# Tuning a nanobody against a bacterial GFA family protein

The target is a GFA family protein from bacteria. The binding site spans several strands and their neighboring loops, plus a little helix, and mixes hydrophobic and charged side chains. Nothing here comes from a binding experiment: every structure and outcome is a prediction.

Target sequence: MISGTCHCKSVAFEIDKDTLSVRYCYCETCRKLSGADYSSVARVSRERFRITRGDENLLCYESRPGKNRFHCSKCFSPIYVITGNETTFLRVRLGLLDGEPKVDVTGHMWVSEKPAWRTIEDDLPIYTHEYTGDSLL

Starting nanobody: QVQLQESGGGLVQAGGSLRLSCAASGSVSSRLFITWYRQAPGKQREWVATMNPNGRLSYASSVEGRFTLSRDNAKNTVYLQMNSLKPEDTAVYYCNLLQNGRFYWGQGTQVTVSS

Predicted structure:
């Protein structure tokens, strides 16, 4: 069981897994909504995720049709994202995890929008866009 | 603890209208996040429309302008008004509620549009 909290601790969640698979996203939307040069997201089966505290304290922002992003209303920590076309998974922000659960970082998405000041220094797969299973094409 | 019941499906001629209902019961939040999906035989489940907790309505491009979401707050019921129906709209329509980070599904209601 992996748990996470927003900065002010008004929102808490659980993931029924021991290890998370994580990708970094460099797209402009992810950078602006993170306030950082990338975002770290875990794809989690919808049935393994639950909000344990503060569901009523979540703000929802629809960044495009069907893509709804949930944030803490008090401290603005980004919590998770629902995409209408993705019926079995959701995406959770890695920075909210409590403790040091096992994380398997599997690659970099949207490298075509990565800012020049950020250097990728690992050997992980690189994708120009959001692809599952595909490398740079 | 949350249960969803879809209703309002049926057989209709092309160009006709139907109104689907999604009634939520049990420990239901007033901030509804309700999504309609549909699944035609042999196809993947397809997103149709969403009412998010802010009351914002969004639609798939294939139904925009023809389908309309609305809500009866007194009954925790969300409606999908389907106008100008086409044979391509034939599917089982499912209501989905997101609450406490969990997803609740109804059993579905069949919509059949004849040419």
């Amino acid at each position: 069981m992996i748990s996470g909290t927003c900065h002010c601790k008004s929102v808490a969640f659980e993931i029924d897994k021991d290890t998370l698979s994580v990708r970094y996203c460099y797209c402009e939307t992810c950078r602006k909504l993170s306030g950082a040069d990338y975002s770290s997201v875990a794809r989690v089966s919808r049935e393994r995720f639950r909000i344990t505290r503060g569901d009523e304290n979540l703000l929802c922002y629809e960044s495009r049709p069907g893509k709804n992003r949930f944030h803490c209303s008090k401290c603005f920590s980004p919590i998770y994202v629902i995409t209408g076309n993705e019926t079995t998974f959701l995406r959770v922000r890695l920075g909210l995890l409590d403790g040091e659960p096992k994380v398997d970082v599997t690659g970099h998405m949207w490298v075509s929008e990565k800012p020049a000041w950020r250097t990728i220094e690992d050997d992980l797969p690189i994708y120009t866009h959001e692809y599952t299973g595909d490398s740079l094409l | 603890q949350v249960q969803l019941q879809e209703s309002g499906g049926g057989l209709v001629q092309a160009g006709g209208s139907l109104r689907l209902s999604c009634a939520a019961s049990g420990s239901v939040s007033s901030r509804l996040f309700i999504t309609w999906y549909r699944q035609a035989p042999g196809k993947q489940r397809e997103w149709v429309a969403t009412m998010n907790p802010n009351g914002r309505l969004s639609y798939a491009s294939s139904v925009e302008g023809r389908f309309t979401l609305s809500r009866d707050n007194a009954k925790n019921t969300v409606y999908l008004q389907m106008n100008s129906l086409k044979p391509e709209d034939t599917a089982v329509y499912y209501c989905n509620l997101l609450q406490n980070g969990r997803f609740y599904w109804g059993q579905g209601t069949q919509v059949t549009v004849s040419s």

Numbering runs sequentially along each chain rather than by an antibody scheme. The nanobody starts out using all three binding loops (CDR1, CDR2 and CDR3) and its framework residues Tyr37 and Trp47. All mutations are in the nanobody, and each variant is built from and compared with the current lead, the best design so far.

## Gly101 to Met, Arg102 to Asp, Phe103 to Gln

Q: What happens when three consecutive CDR3 residues change?

A: Predicted affinity is far lower, with no reliable binding pose. In the current lead, Gly101 grazes the target, Arg102 lies against the similarly charged target Arg50, and Phe103 rests on target Arg46, Ile82 and Leu90. Added bulk or the lost ring could outweigh any relief of charge repulsion, but the effects cannot be separated.

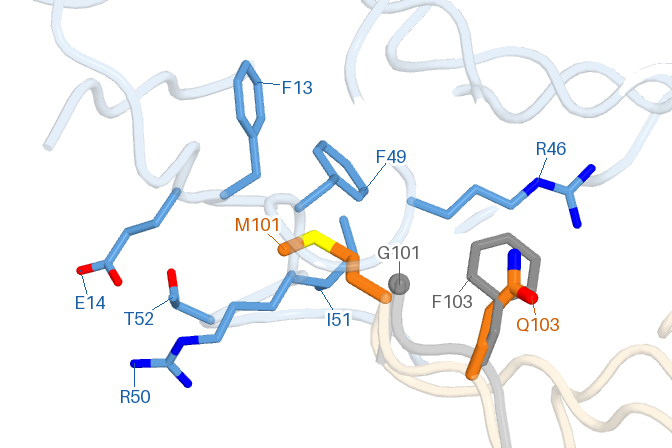
Gly101 to Met and Phe103 to Gln are overlaid on the earlier pose, with old side chains gray, new ones orange, and target residues, including Arg46, Phe49 and Arg50, blue. In every panel, a dashed line is a polar contact in that particular model; the text counts only contacts that most of the models share.

## Leu32 to Lys, Arg56 to Asn, Asn100 to Arg

Q: How does one mutation in each loop fare?

A: The variant has much lower predicted affinity and cannot be placed with confidence. Beforehand, Leu32 has no stable contact, Arg56 forms a salt bridge with target Glu62, and Asn100 hydrogen-bonds through its backbone to target Ile51 and Asp55. These contacts single out no culprit.

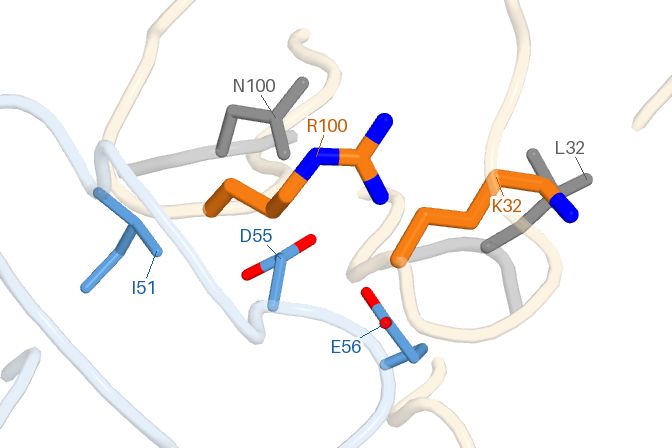
Asn100 to Arg and Leu32 to Lys are overlaid on the earlier pose, with target Ile51, Asp55 and Glu56.

## Arg31 to Asn, Arg56 to Tyr, Leu98 to Trp

Q: What comes of replacing two arginines and enlarging a leucine?

A: Predicted affinity is much lower, and no dependable pose emerges. The mutations disturb Arg31's hydrogen bonds to the backbone of target Asp55 and Leu58, Arg56's salt bridge, and Leu98's packing against target Phe70 and Ile82. Tryptophan may be too large, though it is not tested alone.

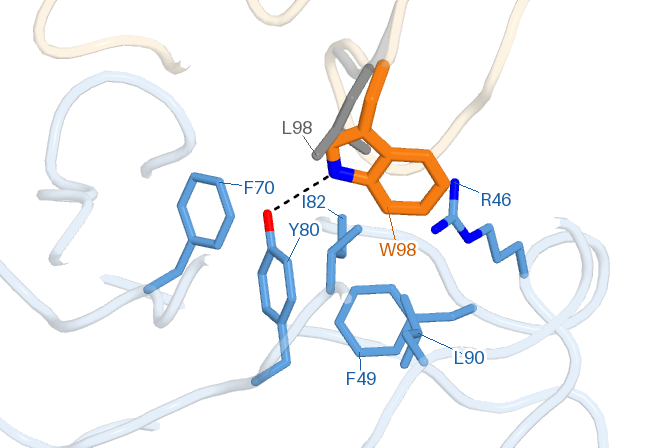
Leu98 to Trp is shown with target Phe70, Tyr80 and Ile82.

## Arg56 to Asn

Q: What does this CDR2 mutation do alone?

A: Predicted affinity is essentially unchanged, so the starting design remains the current lead. A hydrogen bond replaces the salt bridge to target Glu62, suggesting that the charge pairing adds little.

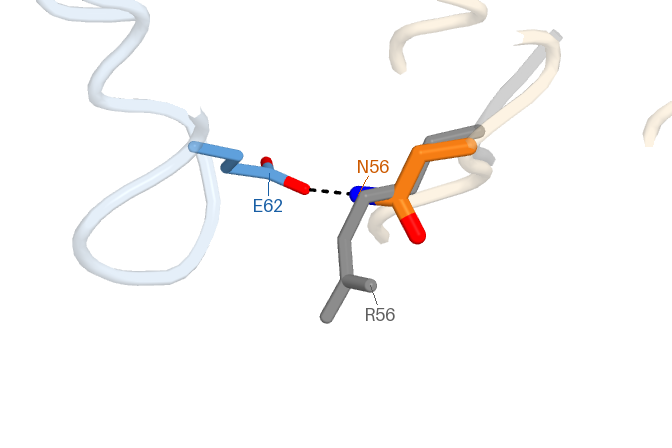
Arg56 to Asn appears beside target Glu62.

## Leu98 to His

Q: How does a polar ring compare with leucine in CDR3?

A: Predicted affinity is higher, and this variant becomes the current lead. His98 keeps leucine's contacts with target Phe70 and Ile82, and also packs against and hydrogen-bonds to target Tyr80. A compact ring with polar nitrogens seems suited to a hydrophobic patch that includes a tyrosine.

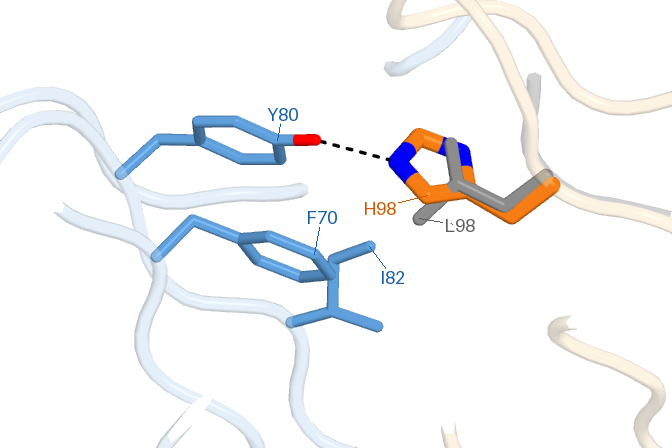
Leu98 to His is shown among target Phe70, Tyr80 and Ile82.

## Phe103 to Tyr

Q: What does adding a hydroxyl to this CDR3 ring do?

A: It lowers predicted affinity. The ring still meets target Arg46 and Ile82 but loses Leu90, perhaps because a hydroxyl is poorly accommodated by that hydrophobic neighbor. Gains elsewhere, including a hydrogen bond from nanobody Tyr37 to the backbone of target Gly84, do not compensate.

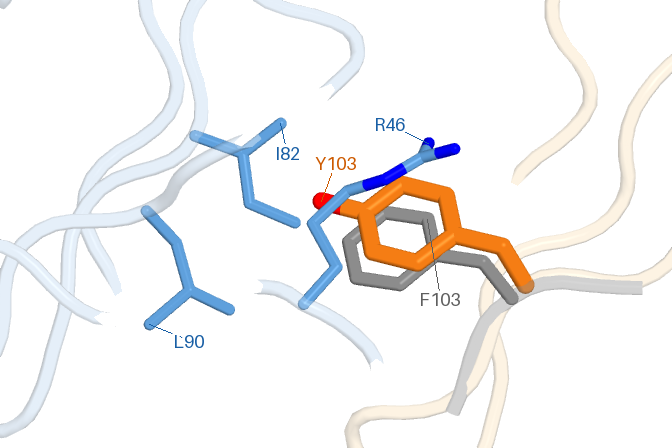
Phe103 to Tyr appears with target Arg46, Ile82 and Leu90.

## Arg31 to Met, Phe33 to Leu, His98 to Leu

Q: What if two CDR1 mutations accompany a return to Leu98?

A: Predicted affinity comes out lower. Met31 lacks arginine's hydrogen bond to the backbone of target Leu58, and Leu33 keeps target Asn68 and Ile82 but loses Phe70. Leu98 touches only target Tyr80, without a hydrogen bond. Any of these losses could contribute.

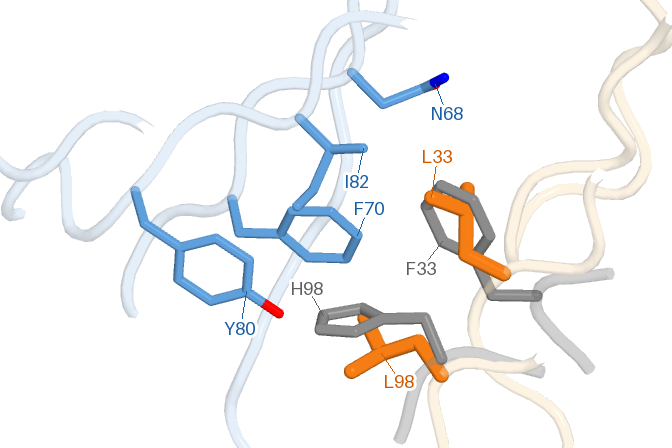
His98 to Leu and Phe33 to Leu are shown with target Asn68, Phe70, Tyr80 and Ile82.

## Asn54 to Glu, Arg56 to Asn, Asn100 to Arg

Q: How does redistributing charge across CDR2 and CDR3 play out?

A: The result is higher predicted affinity, and all three mutations join His98 in the current lead. Glu54 keeps the hydrogen bond to the backbone of target Cys60 and adds packing there, while Asn56 gives up the salt bridge. Arg100 preserves the backbone-mediated bonds to target Ile51 and Asp55.

Elsewhere, nanobody Tyr37 gains a hydrogen bond to target Gly84, and nanobody Arg102's charge no longer sits close to target Arg50. No single mutation can take the credit.

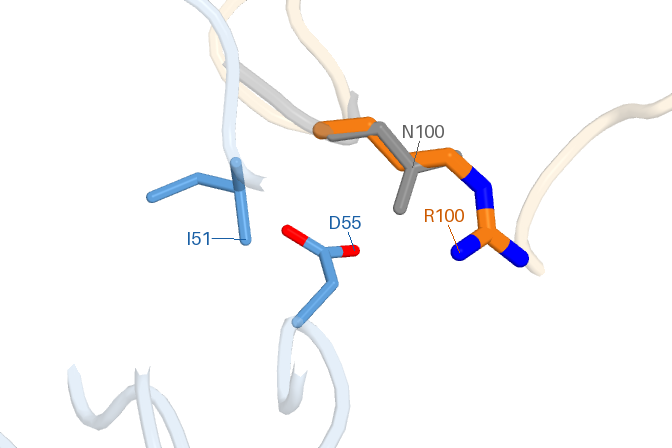
Asn100 to Arg appears beside target Ile51 and Asp55.

## Gly101 to Phe

Q: What happens when CDR3's Gly101 acquires an aromatic side chain?

A: Predicted affinity is far lower, and the pose becomes uncertain. Glycine lightly brushes target residues including Phe49, Arg50, Ile51 and Tyr80. There may be no room for a large side chain, or the loop may need glycine's unusual backbone freedom.

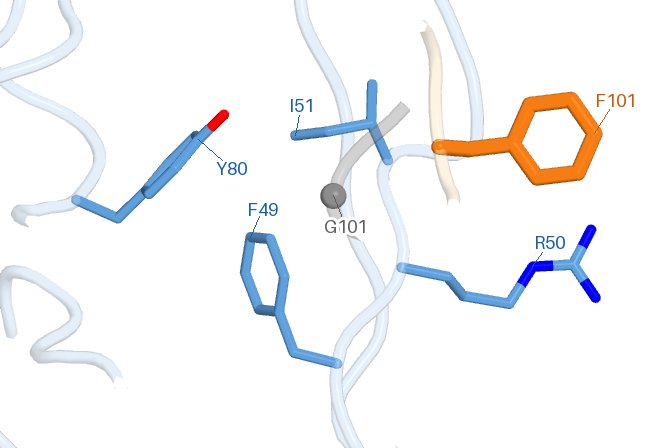
Gly101 to Phe is shown with target Phe49, Arg50, Ile51 and Tyr80.

## Glu54 to Arg

Q: What does reversing this CDR2 charge do?

A: The reversal lowers predicted affinity. Arg54 makes the same contacts with target Cys60, so local contacts do not explain the result. Nanobody Arg31 loses its hydrogen bond to target Leu58, which may indicate an indirect cost.

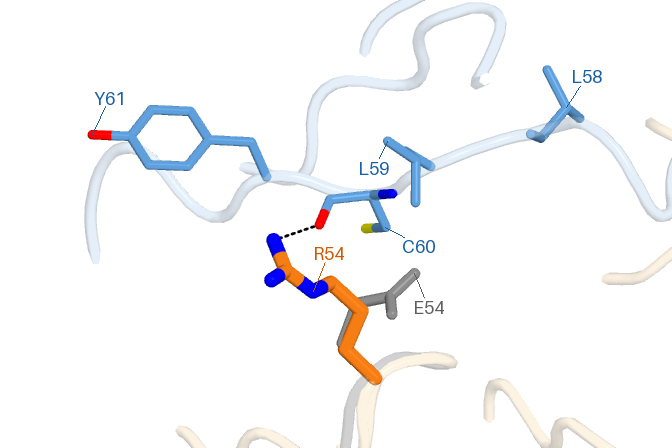
Glu54 to Arg appears alongside target Leu58, Leu59, Cys60 and Tyr61.

## Asn52 to Val, Glu54 to Leu, His98 to Tyr

Q: How does a more hydrophobic CDR2 combine with a larger ring at position 98?

A: Predicted affinity ends up much lower, without a trustworthy pose. Valine cannot reproduce a side-chain hydrogen bond, putting Asn52's link to target Asn68 at risk. The residues that bond to target Cys60 and Tyr80 change too, so the cause stays unresolved.

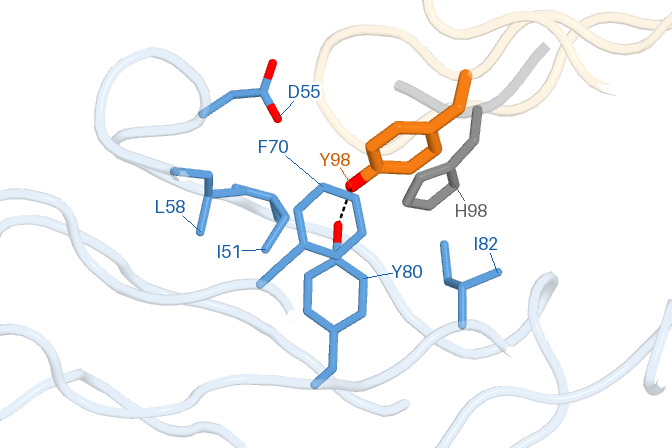
His98 to Tyr is shown with target Phe70, Tyr80 and Ile82.

## Phe33 to Leu, Pro53 to Asp, Phe103 to Tyr

Q: What follows from changing a packing residue in every loop?

A: This combination has far lower predicted affinity and no convincing placement. In the current lead, Phe33 meets target Asn68, Phe70 and Ile82, Pro53 meets target Cys60, and Phe103 reaches target Leu90. Tyr103 is unfavorable alone in an earlier lead, and the other mutations may add to that cost.

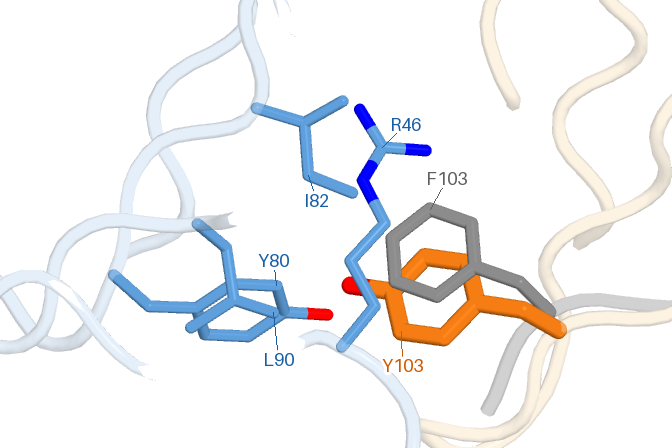
Phe103 to Tyr appears among target Arg46, Tyr80, Ile82 and Leu90.

## Arg100 to Asp

Q: What does reversing this CDR3 charge do?

A: Predicted affinity holds about level, and Arg100 stays. Asp100 places a negative charge near target Asp55, and nanobody Arg102's charge again approaches target Arg50. Yet the hydrogen bonds to target Ile51 and Asp55 persist. They use the nanobody's backbone, which probably explains the tolerance.

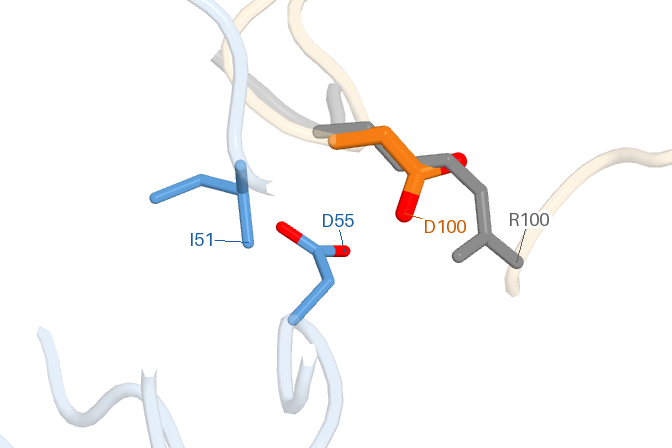
Arg100 to Asp is shown beside target Ile51 and Asp55.

## His98 to Val

Q: How does a small, branched side chain compare with histidine?

A: Valine gives much lower predicted affinity. It retains only target Ile82, losing the packing against Phe70 and Tyr80 along with the hydrogen bond. It is probably too short to span the patch.

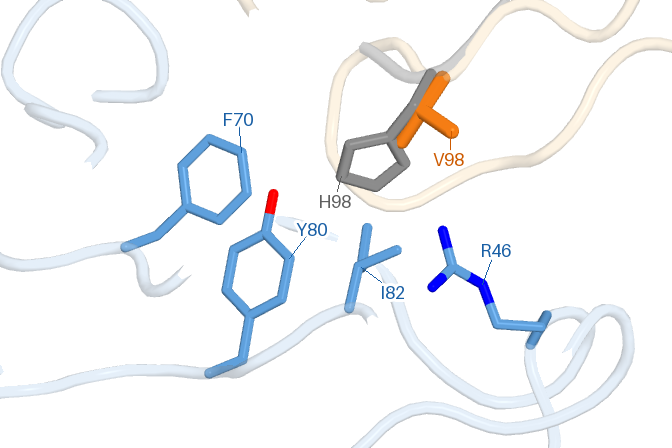
His98 to Val appears with target Arg46, Phe70, Tyr80 and Ile82.

## Pro53 to Ile

Q: What happens when isoleucine replaces CDR2's proline?

A: Predicted affinity is higher, making this the current lead. Where proline touches only target Cys60, isoleucine also reaches Leu58 and Phe70, plausibly covering more hydrophobic surface. Nanobody Arg31 gains a hydrogen bond to the backbone of target Glu56. The gain comes despite Phe33 losing target Ile82 and Arg102's charge nearing target Arg50.

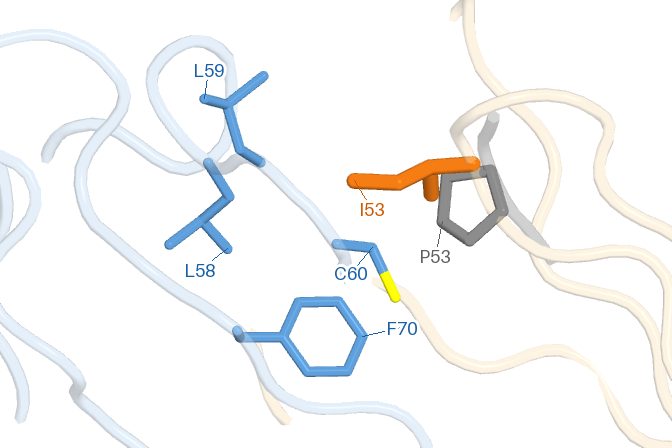
Pro53 to Ile is shown with target Leu58, Leu59, Cys60 and Phe70.

## Glu54 to Tyr

Q: How does an aromatic ring fare next to Ile53?

A: Predicted affinity is much lower. Tyr54 keeps the contacts with target Cys60 and adds Leu59, while framework Arg45 picks up target Thr87. However, Ile53 loses target Leu58 and Phe70, and Arg31 loses target Glu56. The ring may gain its contact by displacing its neighbors.

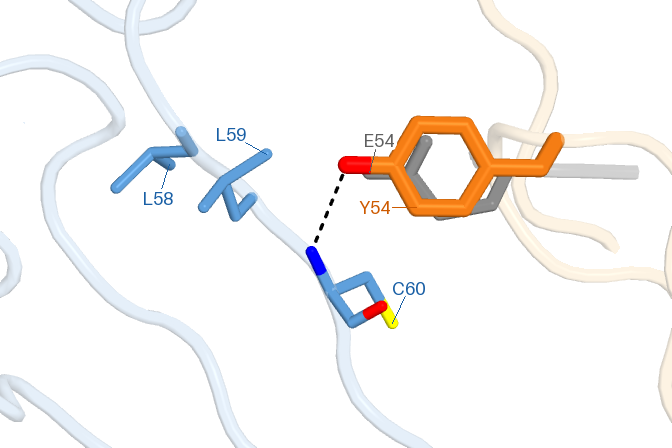
Glu54 to Tyr appears beside target Leu58, Leu59 and Cys60.

## The final design and what this target wants

The best design carries Pro53 to Ile, Asn54 to Glu, Arg56 to Asn, Leu98 to His and Asn100 to Arg. Its predicted affinity is far higher than the starting nanobody's, and its interface is modelled with confidence.

Final nanobody: QVQLQESGGGLVQAGGSLRLSCAASGSVSSRLFITWYRQAPGKQREWVATMNIEGNLSYASSVEGRFTLSRDNAKNTVYLQMNSLKPEDTAVYYCNLHQRGRFYWGQGTQVTVSS

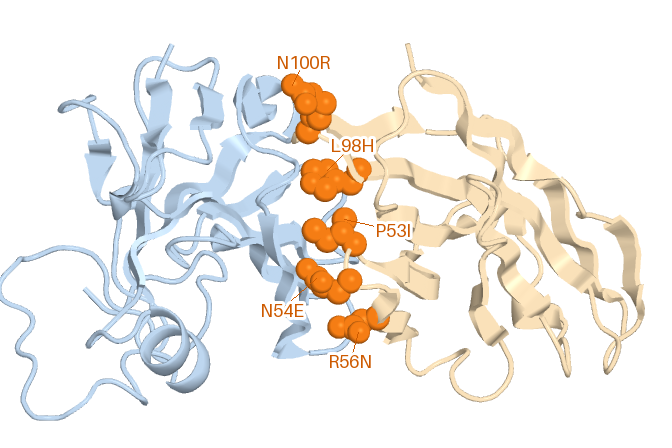
The whole final complex shows the target in pale blue and the nanobody in pale orange, with mutated side chains as orange spheres.

The predictions favor a binder that covers the hydrophobic surface around target Phe70, Tyr80 and Ile82 with well-fitted side chains. Histidine does best among those tried at position 98, combining packing with a hydrogen bond. Isoleucine at 53 extends the coverage to target Leu58, phenylalanine at 103 reaches target Leu90, and Phe33 adds contact with target Phe70.

Around this core, the favored design keeps hydrogen bonds from Arg31 and Glu54 to the target's backbone and from Asn52 to target Asn68, while framework Tyr37 and Trp47 lie against target loops. Position 100 works through its backbone and accepts either charge, and position 56 needs no salt bridge.

The predictions argue against bulk in place of Gly101, valine at 98, a hydroxyl on Phe103, and arginine or tyrosine at 54.